The starting design was an antibody Fv set against a putative biotin carboxyl carrier protein from Corynebacterium. Every structure and every effect on binding described here was predicted by computer, and none was measured.

Target sequence: MNKEQSNMDGKVNRMDICAPFAGVVHYHVTPGQRVEPGETLAVVEAVKLEAPVVSPVAGTVGSLDRDDFSNVDGGDRIVAITD

Starting design: VH: DVQLQESGPSLVKPSQTLSLTCSVTGDSITNNGWSWIRKFPGNRLEYMGFVANKRYISYNPSLKSRISITRDTSKNQYYLDLNSVTTEDTATYYCANVNLNYWGQGTLVTVSA VL: DIVLTQSPATLSVTPGNSVSLSCRASQSVGYNLHWYQQKSHESPRLLIKYASQLHSGIPSRFSGSGSGTDFTLSINSVETEDFGMYFCQQRQGKNRTFGGGTKLEIK

Modelled complex:
């Protein structure tokens, strides 16, 4: 489940993007890249299951929180989107 | 602390297969992707390829017909096989993780008759 | 393949002075450009990842900048341990490539 942070006027300043389940993460974006809603940020692969992780918002890709091709657990933040 | 160590022959004859092993300590090889890089005389670096799991294998196109990178999770090792070598394959070979922030010390392999 | 062209090939500097090393890509790599140092008889060491992010344990006198096709590694107040080879590396293309290197040597 992704986590959002808002400023005092209710605008989302930051969206934390989390792994949907445990697996190996592979990023399709880099820090500083602009993305649109629905754009693939990463793919998480588990045994016989893989899912793209897409951006729910437009914004700028922040630092990548995991090494590419590393293991993550479900709920781990993998990247944030800011605007 | 993740550490990597290359091992294998220092001399290989032309037309043979160059086979190297990278031993990884300090973490399971299943927790990362793993690469082979070589440095030619004259300080030119070449990324040879990587393996992350059976699904994520990538090879340098210039080597694609000759290269194989495999791993053995029970030994915590991964391997380079380079077929049909020539003297132009003489280089120092390094193992490293896919993001290249952990490197082995390198092993010089000379291809000579 | 994306070709990375580093300049100058050799840079002579007196310790204490600052330098900048250039890496130019043949096509855009976004921010997916990384800098390595290699001293004699040592393995490469990651300095900067994603154009400008200082790797853990690397002195703050190193910094990186740029995006797209033009990138710079800067060393503020060069120290004697900084002499050696510097390589850029891109991971945007299917084939990950290195630049030809810049040798940093004592003047």
């Amino acid at each position: 489940m992704n986590k959002e942070q808002s400023n005092m006027d209710g605008k989302v300043n930051r969206m934390d993007i989390c792994a949907p389940f445990a697996g190996v993460v592979h990023y399709h974006v880099t820090p500083g890249q602009r993305v649109e809603p629905g754009e693939t940020l990463a793919v998480v692969e588990a045994v016989k299951l893989e899912a793209p992780v897409v951006s729910p918002v437009a914004g700028t890709v922040g630092s990548l929180d995991r090494d590419d091709f590393s293991n993550v657990d479900g709920g781990d933040r993998i990247v944030a989107i800011t605007d | 602390d993740v550490q990597l160590q290359e091992s294998g022959p220092s001399l290989v004859k032309p037309s043979q297969t160059l086979s190297l092993t990278c031993s990884v300590t300090g973490d399971s090889i299943t927790n990362n992707g793993w690469s082979w890089i070589r440095k030619f005389p004259g300080n030119r670096l070449e990324y040879m390829g990587f393996v992350a799991n059976k699904r994520y294998i990538s090879y340098n196109p210039s080597l694609k017909s000759r290269i194989s990178i495999t791993r053995d999770t029970s030994k915590n090792q991964y391997y380079l096989d380079l077929n049909s070598v020539t003297t132009e394959d003489t280089a120092t070979y390094y193992c490293a993780n896919v993001n290249l922030n952990y490197w082995g010390q390198g092993t010089l392999v000379t291809v000579s008759a | 393949d994306i070709v990375l062209t580093q300049s100058p090939a050799t840079l002579s500097v007196t310790p204490g002075n600052s330098v900048s090393l250039s890496c130019r890509a043949s096509q855009s790599v976004g921010y997916n450009l990384h800098w390595y140092q290699q001293k004699s008889h040592e393995s490469p060491r990651l300095l900067i990842k994603y154009a400008s992010q200082l790797h853990s344990g690397i002195p703050s006198r190193f910094s990186g900048s740029g995006s797209g096709t033009d990138f710079t590694l800067s060393i503020n107040s060069v120290e004697t341990e900084d002499f050696g080879m510097y390589f850029c590396q891109q991971r945007q293309g299917k084939n990950r490539t290195f630049g030809g290197g810049t040798k940093l040597e004592i003047k």

Residues are numbered sequentially along each chain, not by an antibody scheme. Heavy-chain F50, A52, Y56 and V98 gathered around F69, on a strand of the target. Nearby, heavy-chain N31 and N53 hydrogen-bonded to target N71 and E45, respectively, while heavy-chain R55 formed a salt bridge with target E50. Light-chain Y31, N32 and Y50 rested on the target loop around T30 and P31.

## Light-chain G93D/N95P

The first mutant, light-chain G93D/N95P in CDR-L3, ranked far worse than the start. Neither original residue had steady contact with the target, and the mutant could not be placed with confidence. Losing a glycine and adding a proline both restrict the backbone, so the loop may have been distorted, though neither substitution could be blamed individually.

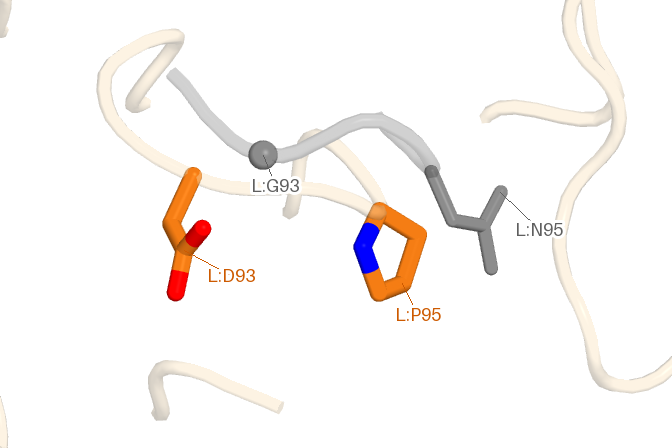
Light-chain G93D/N95P, with old side chains in gray and new in orange; target residues, blue in the close-ups, are too distant to appear here. The close-ups each come from a single predicted structure, whose polar contacts are dashed; a bond that most other predictions lack is treated as absent in the text.

## Heavy-chain F50R

Heavy-chain F50R, in CDR-H2, was a large predicted loss. The phenylalanine had packed against target F69, and with arginine no reliable complex emerged. A charged group was probably a poor replacement in that hydrophobic contact.

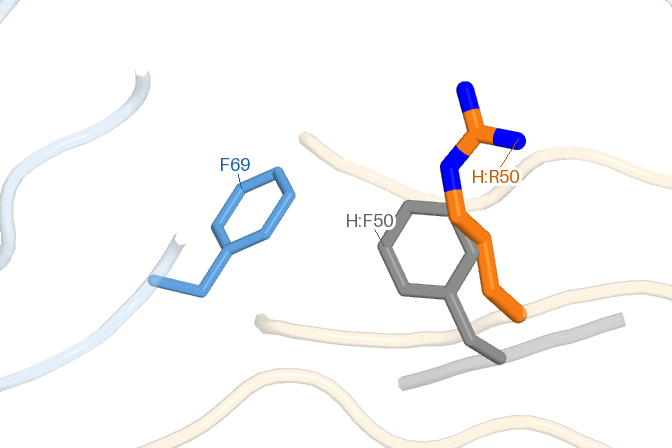
Heavy-chain F50R beside target F69.

## Light-chain Y31W

With light-chain Y31W in CDR-L1, the design ranked far worse. The tyrosine had lain against target P31 and G32, whereas the mutant had no convincing binding mode. The larger indole may not have fitted against that loop.

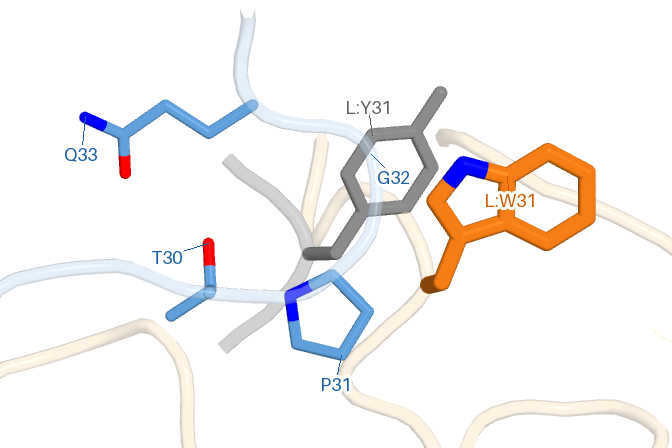
Light-chain Y31W with target T30, P31, G32 and Q33.

## Heavy-chain A52P

Heavy-chain A52P, in CDR-H2, brought a large predicted loss. Alanine had touched target F69, and proline left the docking uncertain. Its ring removes the amide hydrogen and constrains the backbone, which this site may have had no room to accommodate.

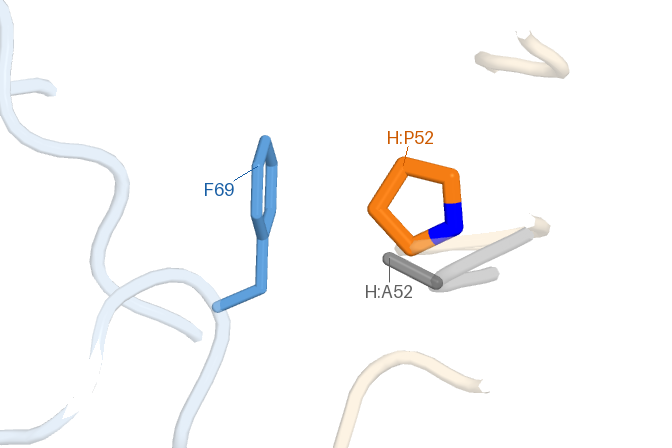
Heavy-chain A52P next to target F69.

## Heavy-chain N32H

Heavy-chain N32H, in CDR-H1, ranked better and became the incumbent. The asparagine had only grazed target D68 and F69, but histidine hydrogen-bonded to target D67. An imidazole is a good donor to a carboxylate, and the new bond apparently outweighed the loss of packing between light-chain Y31 and target P31.

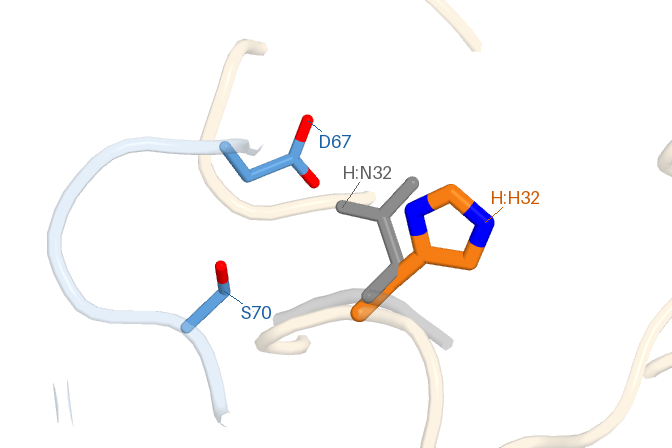
Heavy-chain N32H with target D67 and S70.

## Heavy-chain Y56R

Heavy-chain Y56R, in CDR-H2, ranked level with the incumbent and was not kept. In the incumbent, tyrosine packed against target V24 and F69. Arginine retained the F69 contact and formed a salt bridge with target E45. Elsewhere, heavy-chain G33 gained a main-chain hydrogen bond with target F69, and light-chain Q53 met target P31. These additions may simply have offset the lost aromatic packing.

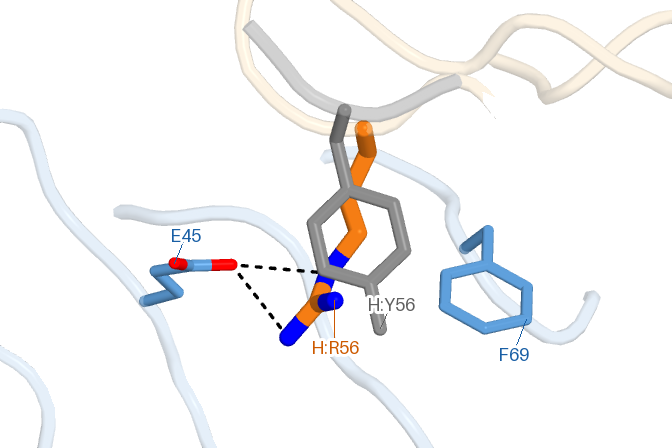
Heavy-chain Y56R with target E45 and F69.

## Heavy-chain A52T

The heavy-chain A52T mutant ranked far worse. By now the alanine sat against target V24, with its backbone hydrogen-bonded to target N71, and threonine gave no trustworthy arrangement. Together with the proline result, this suggested a site too tight for much more than a methyl group.

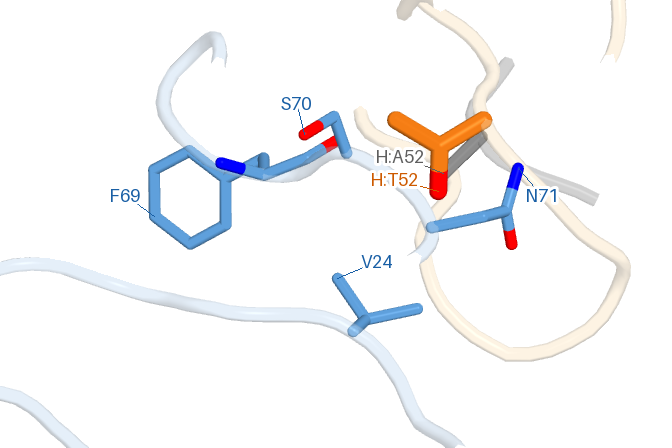
Heavy-chain A52T among target V24, F69, S70 and N71.

## Heavy-chain G33A/N97R

Heavy-chain G33A/N97R, spanning CDR-H1 and CDR-H3, was a predicted gain, and both substitutions joined N32H in the incumbent. Where glycine had scarcely reached target F69 and S70, alanine packed against F69. At heavy-chain position 97, a hydrogen bond to target D67 became a salt bridge. A methyl beside an aromatic ring and a positive charge beside an aspartate were both plausible contributors, but neither was tested alone.

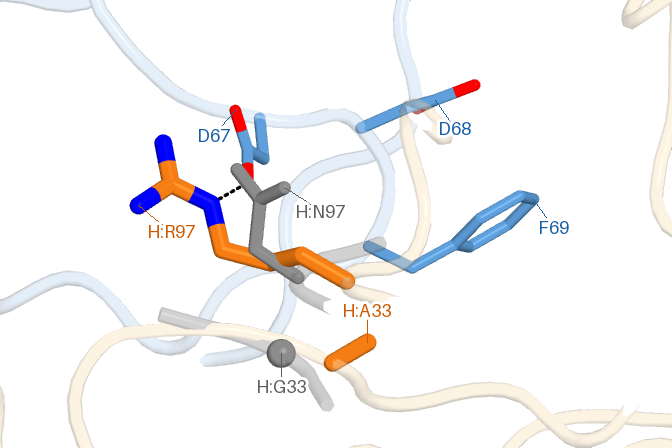
Heavy-chain G33A/N97R with target D67, D68 and F69.

## Light-chain Y50I

Light-chain Y50I, in CDR-L2, ranked far below the new incumbent. Isoleucine touched target T30 and P31 just as tyrosine had, so the contacts did not explain the drop. One possibility is that a flat aromatic ring suited the proline better than a branched side chain did.

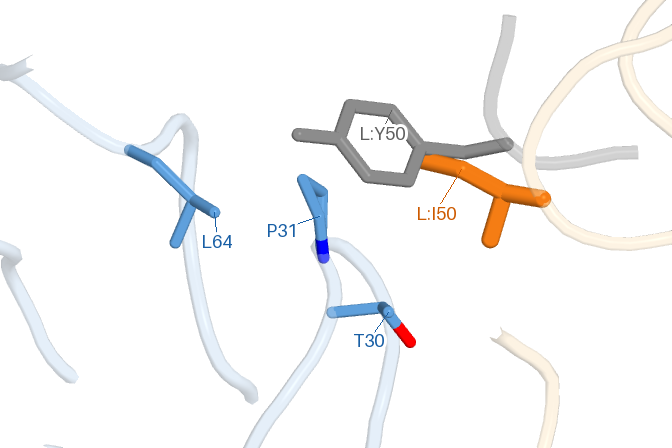
Light-chain Y50I with target T30, P31 and L64.

## Heavy-chain F50T

A large predicted loss followed heavy-chain F50T. Without the ring that had met target F69, the complex could not be modelled reliably. Threonine is neutral, so charge alone was unlikely to account for the earlier arginine result.

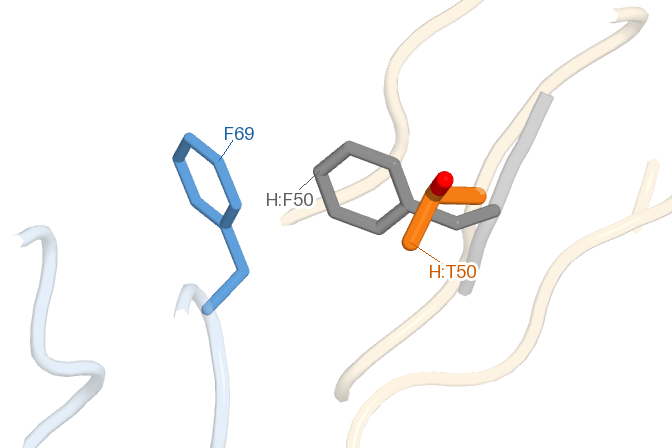
Heavy-chain F50T beside target F69.

## Heavy-chain N53L

Heavy-chain N53L, in CDR-H2, ranked worse. The incumbent's asparagine hydrogen-bonded to target N71, whereas leucine leaned on target V24. Heavy-chain A52 lost its contacts with both of those residues, and light-chain K94 left target F69. New hydrogen bonds from heavy-chain N31 to target N71 and heavy-chain Y56 to target E45, plus packing of light-chain Y31 on target G32, evidently did not compensate.

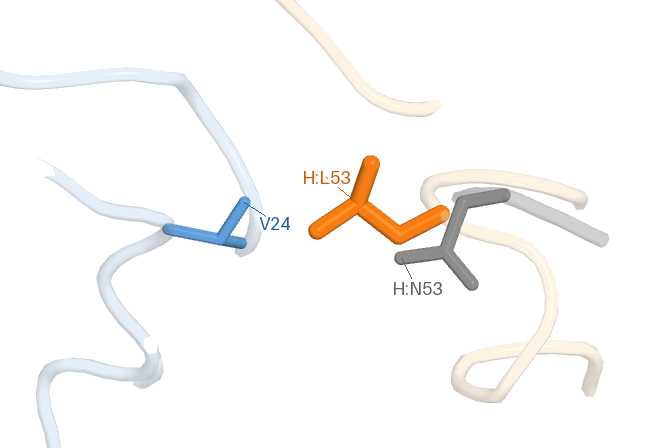
Heavy-chain N53L near target V24.

## Heavy-chain V98L/light-chain N32F

Combining heavy-chain V98L in CDR-H3 with light-chain N32F in CDR-L1 gave a large predicted loss. The valine had only brushed target D67, D68 and F69, and the asparagine had rested on target T30. The mutant's position on the target was unresolved. Added bulk at either site could have crowded the interface.

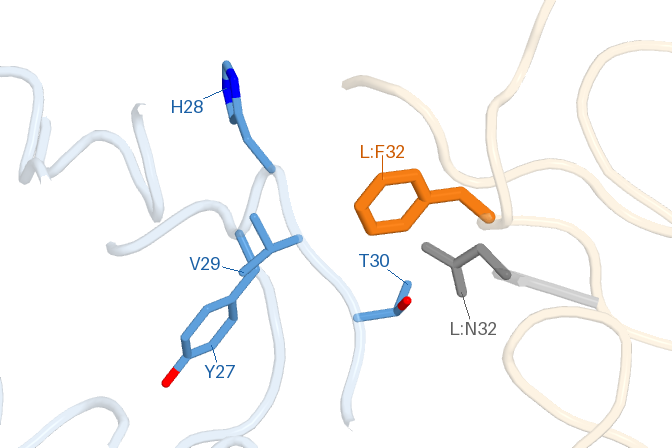
Light-chain N32F with target Y27, H28, V29 and T30.

## Heavy-chain F50A

Heavy-chain F50A ranked far worse. Trimming the side chain to a methyl removed the ring that contacted target F69 and left no dependable pose. With arginine, threonine and alanine faring alike, the phenyl ring itself seemed to be what mattered.

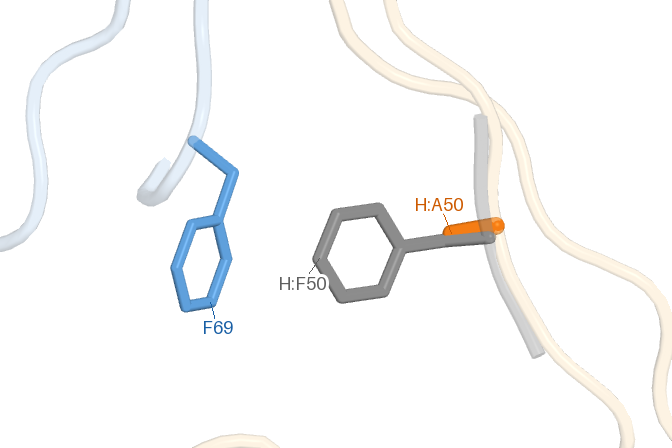
Heavy-chain F50A beside target F69.

## Heavy-chain N53H

Heavy-chain N53H came out as a predicted loss. Like leucine, histidine exchanged the hydrogen bond to target N71 for packing on target V24, and heavy-chain A52 again lost its hold on both. Light-chain R96 also came away from target F69. Larger side chains here appeared to displace the neighbouring alanine, whether or not they were polar.

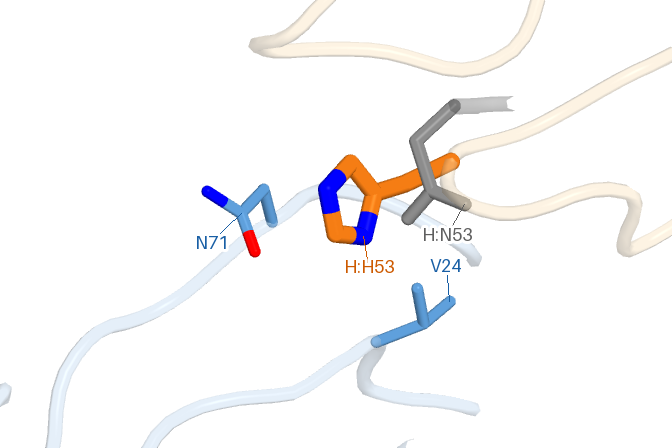
Heavy-chain N53H with target V24 and N71.

## Light-chain N32D

Light-chain N32D left the ranking essentially unchanged, and the incumbent stayed. Aspartate lay against target T30 as asparagine had. The two are almost the same shape, so this contact seemed indifferent to the added negative charge.

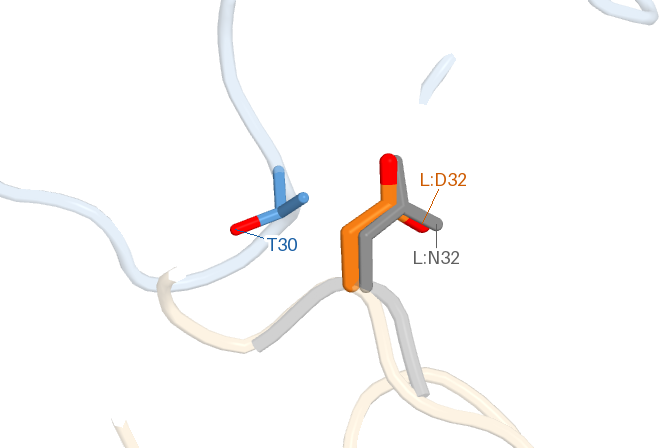
Light-chain N32D next to target T30.

## Heavy-chain N31Q

Heavy-chain N31Q, in CDR-H1, ranked better and was carried forward. The incumbent's asparagine made only glancing contact with target S70 and N71, while glutamine formed a backbone-to-backbone hydrogen bond with N71. Because that bond did not involve the side chain, glutamine presumably helped indirectly, perhaps by changing how the loop settled against the strand.

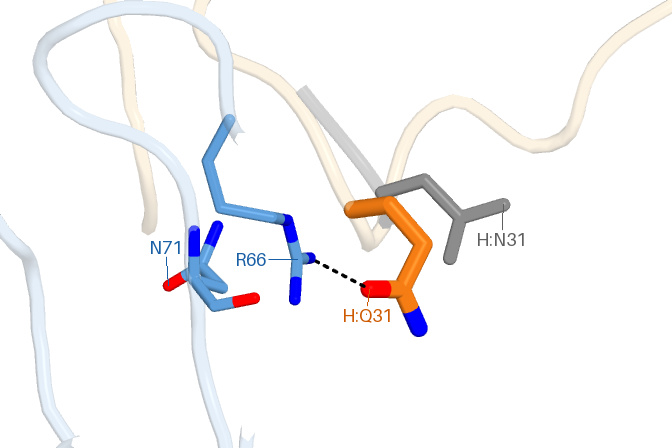
Heavy-chain N31Q with target R66 and N71.

## Heavy-chain Y56E

Heavy-chain Y56E ranked worse than the incumbent. Tyrosine had covered target V24, E45 and F69. Glutamate still reached F69 but brought its negative charge close to E45. Heavy-chain H32 lost its bond to target D67, and heavy-chain A52 its contacts with target V24 and N71. Since arginine had been tolerated here, repulsion was a likelier cause than removal of the ring alone.

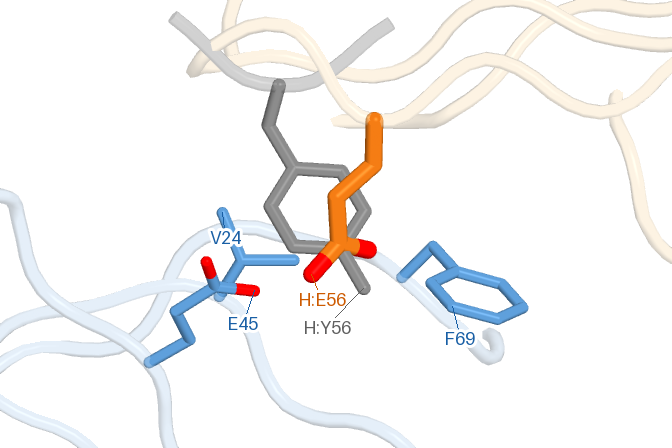
Heavy-chain Y56E with target V24, E45 and F69.

## The best design and what the target wants

The best design carried heavy-chain N31Q/N32H/G33A/N97R with an unchanged light chain. It ranked far better than the start, and its interface was predicted with confidence.

Final design: VH: DVQLQESGPSLVKPSQTLSLTCSVTGDSITQHAWSWIRKFPGNRLEYMGFVANKRYISYNPSLKSRISITRDTSKNQYYLDLNSVTTEDTATYYCARVNLNYWGQGTLVTVSA VL: DIVLTQSPATLSVTPGNSVSLSCRASQSVGYNLHWYQQKSHESPRLLIKYASQLHSGIPSRFSGSGSGTDFTLSINSVETEDFGMYFCQQRQGKNRTFGGGTKLEIK

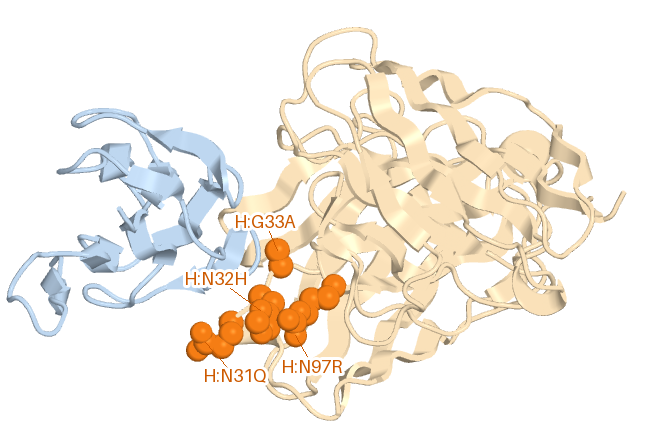
The final complex, with the target in pale blue, the binder in pale orange and side chains that differ from the start as orange spheres.

The predictions favored a binder that enclosed target F69 and satisfied the polar residues on either side of it. Heavy-chain A33, F50 and Y56 and light-chain K94 and R96 surrounded the ring, and F50 tolerated none of its replacements. On the acidic side, donors and positive charges were preferred: heavy-chain H32 and R97 engaged target D67, and light-chain R96 paired with target D68. On the other side, target N71 was held by the backbones of heavy-chain T30, Q31 and A52 and by heavy-chain N53. There the predictions favored glutamine at heavy-chain position 31, a small alanine at 52 and a compact, hydrogen-bonding asparagine at 53.

Near the target's T30 and P31 loop, they favored keeping the tyrosines at light-chain positions 31 and 50, with either asparagine or aspartate at 32. They disfavored extra bulk at heavy-chain positions 52 and 53 and a negative charge facing target E45. Two paired changes also fared poorly, without the individual causes being separated: light-chain G93D/N95P in CDR-L3, and enlarging heavy-chain V98 together with light-chain N32.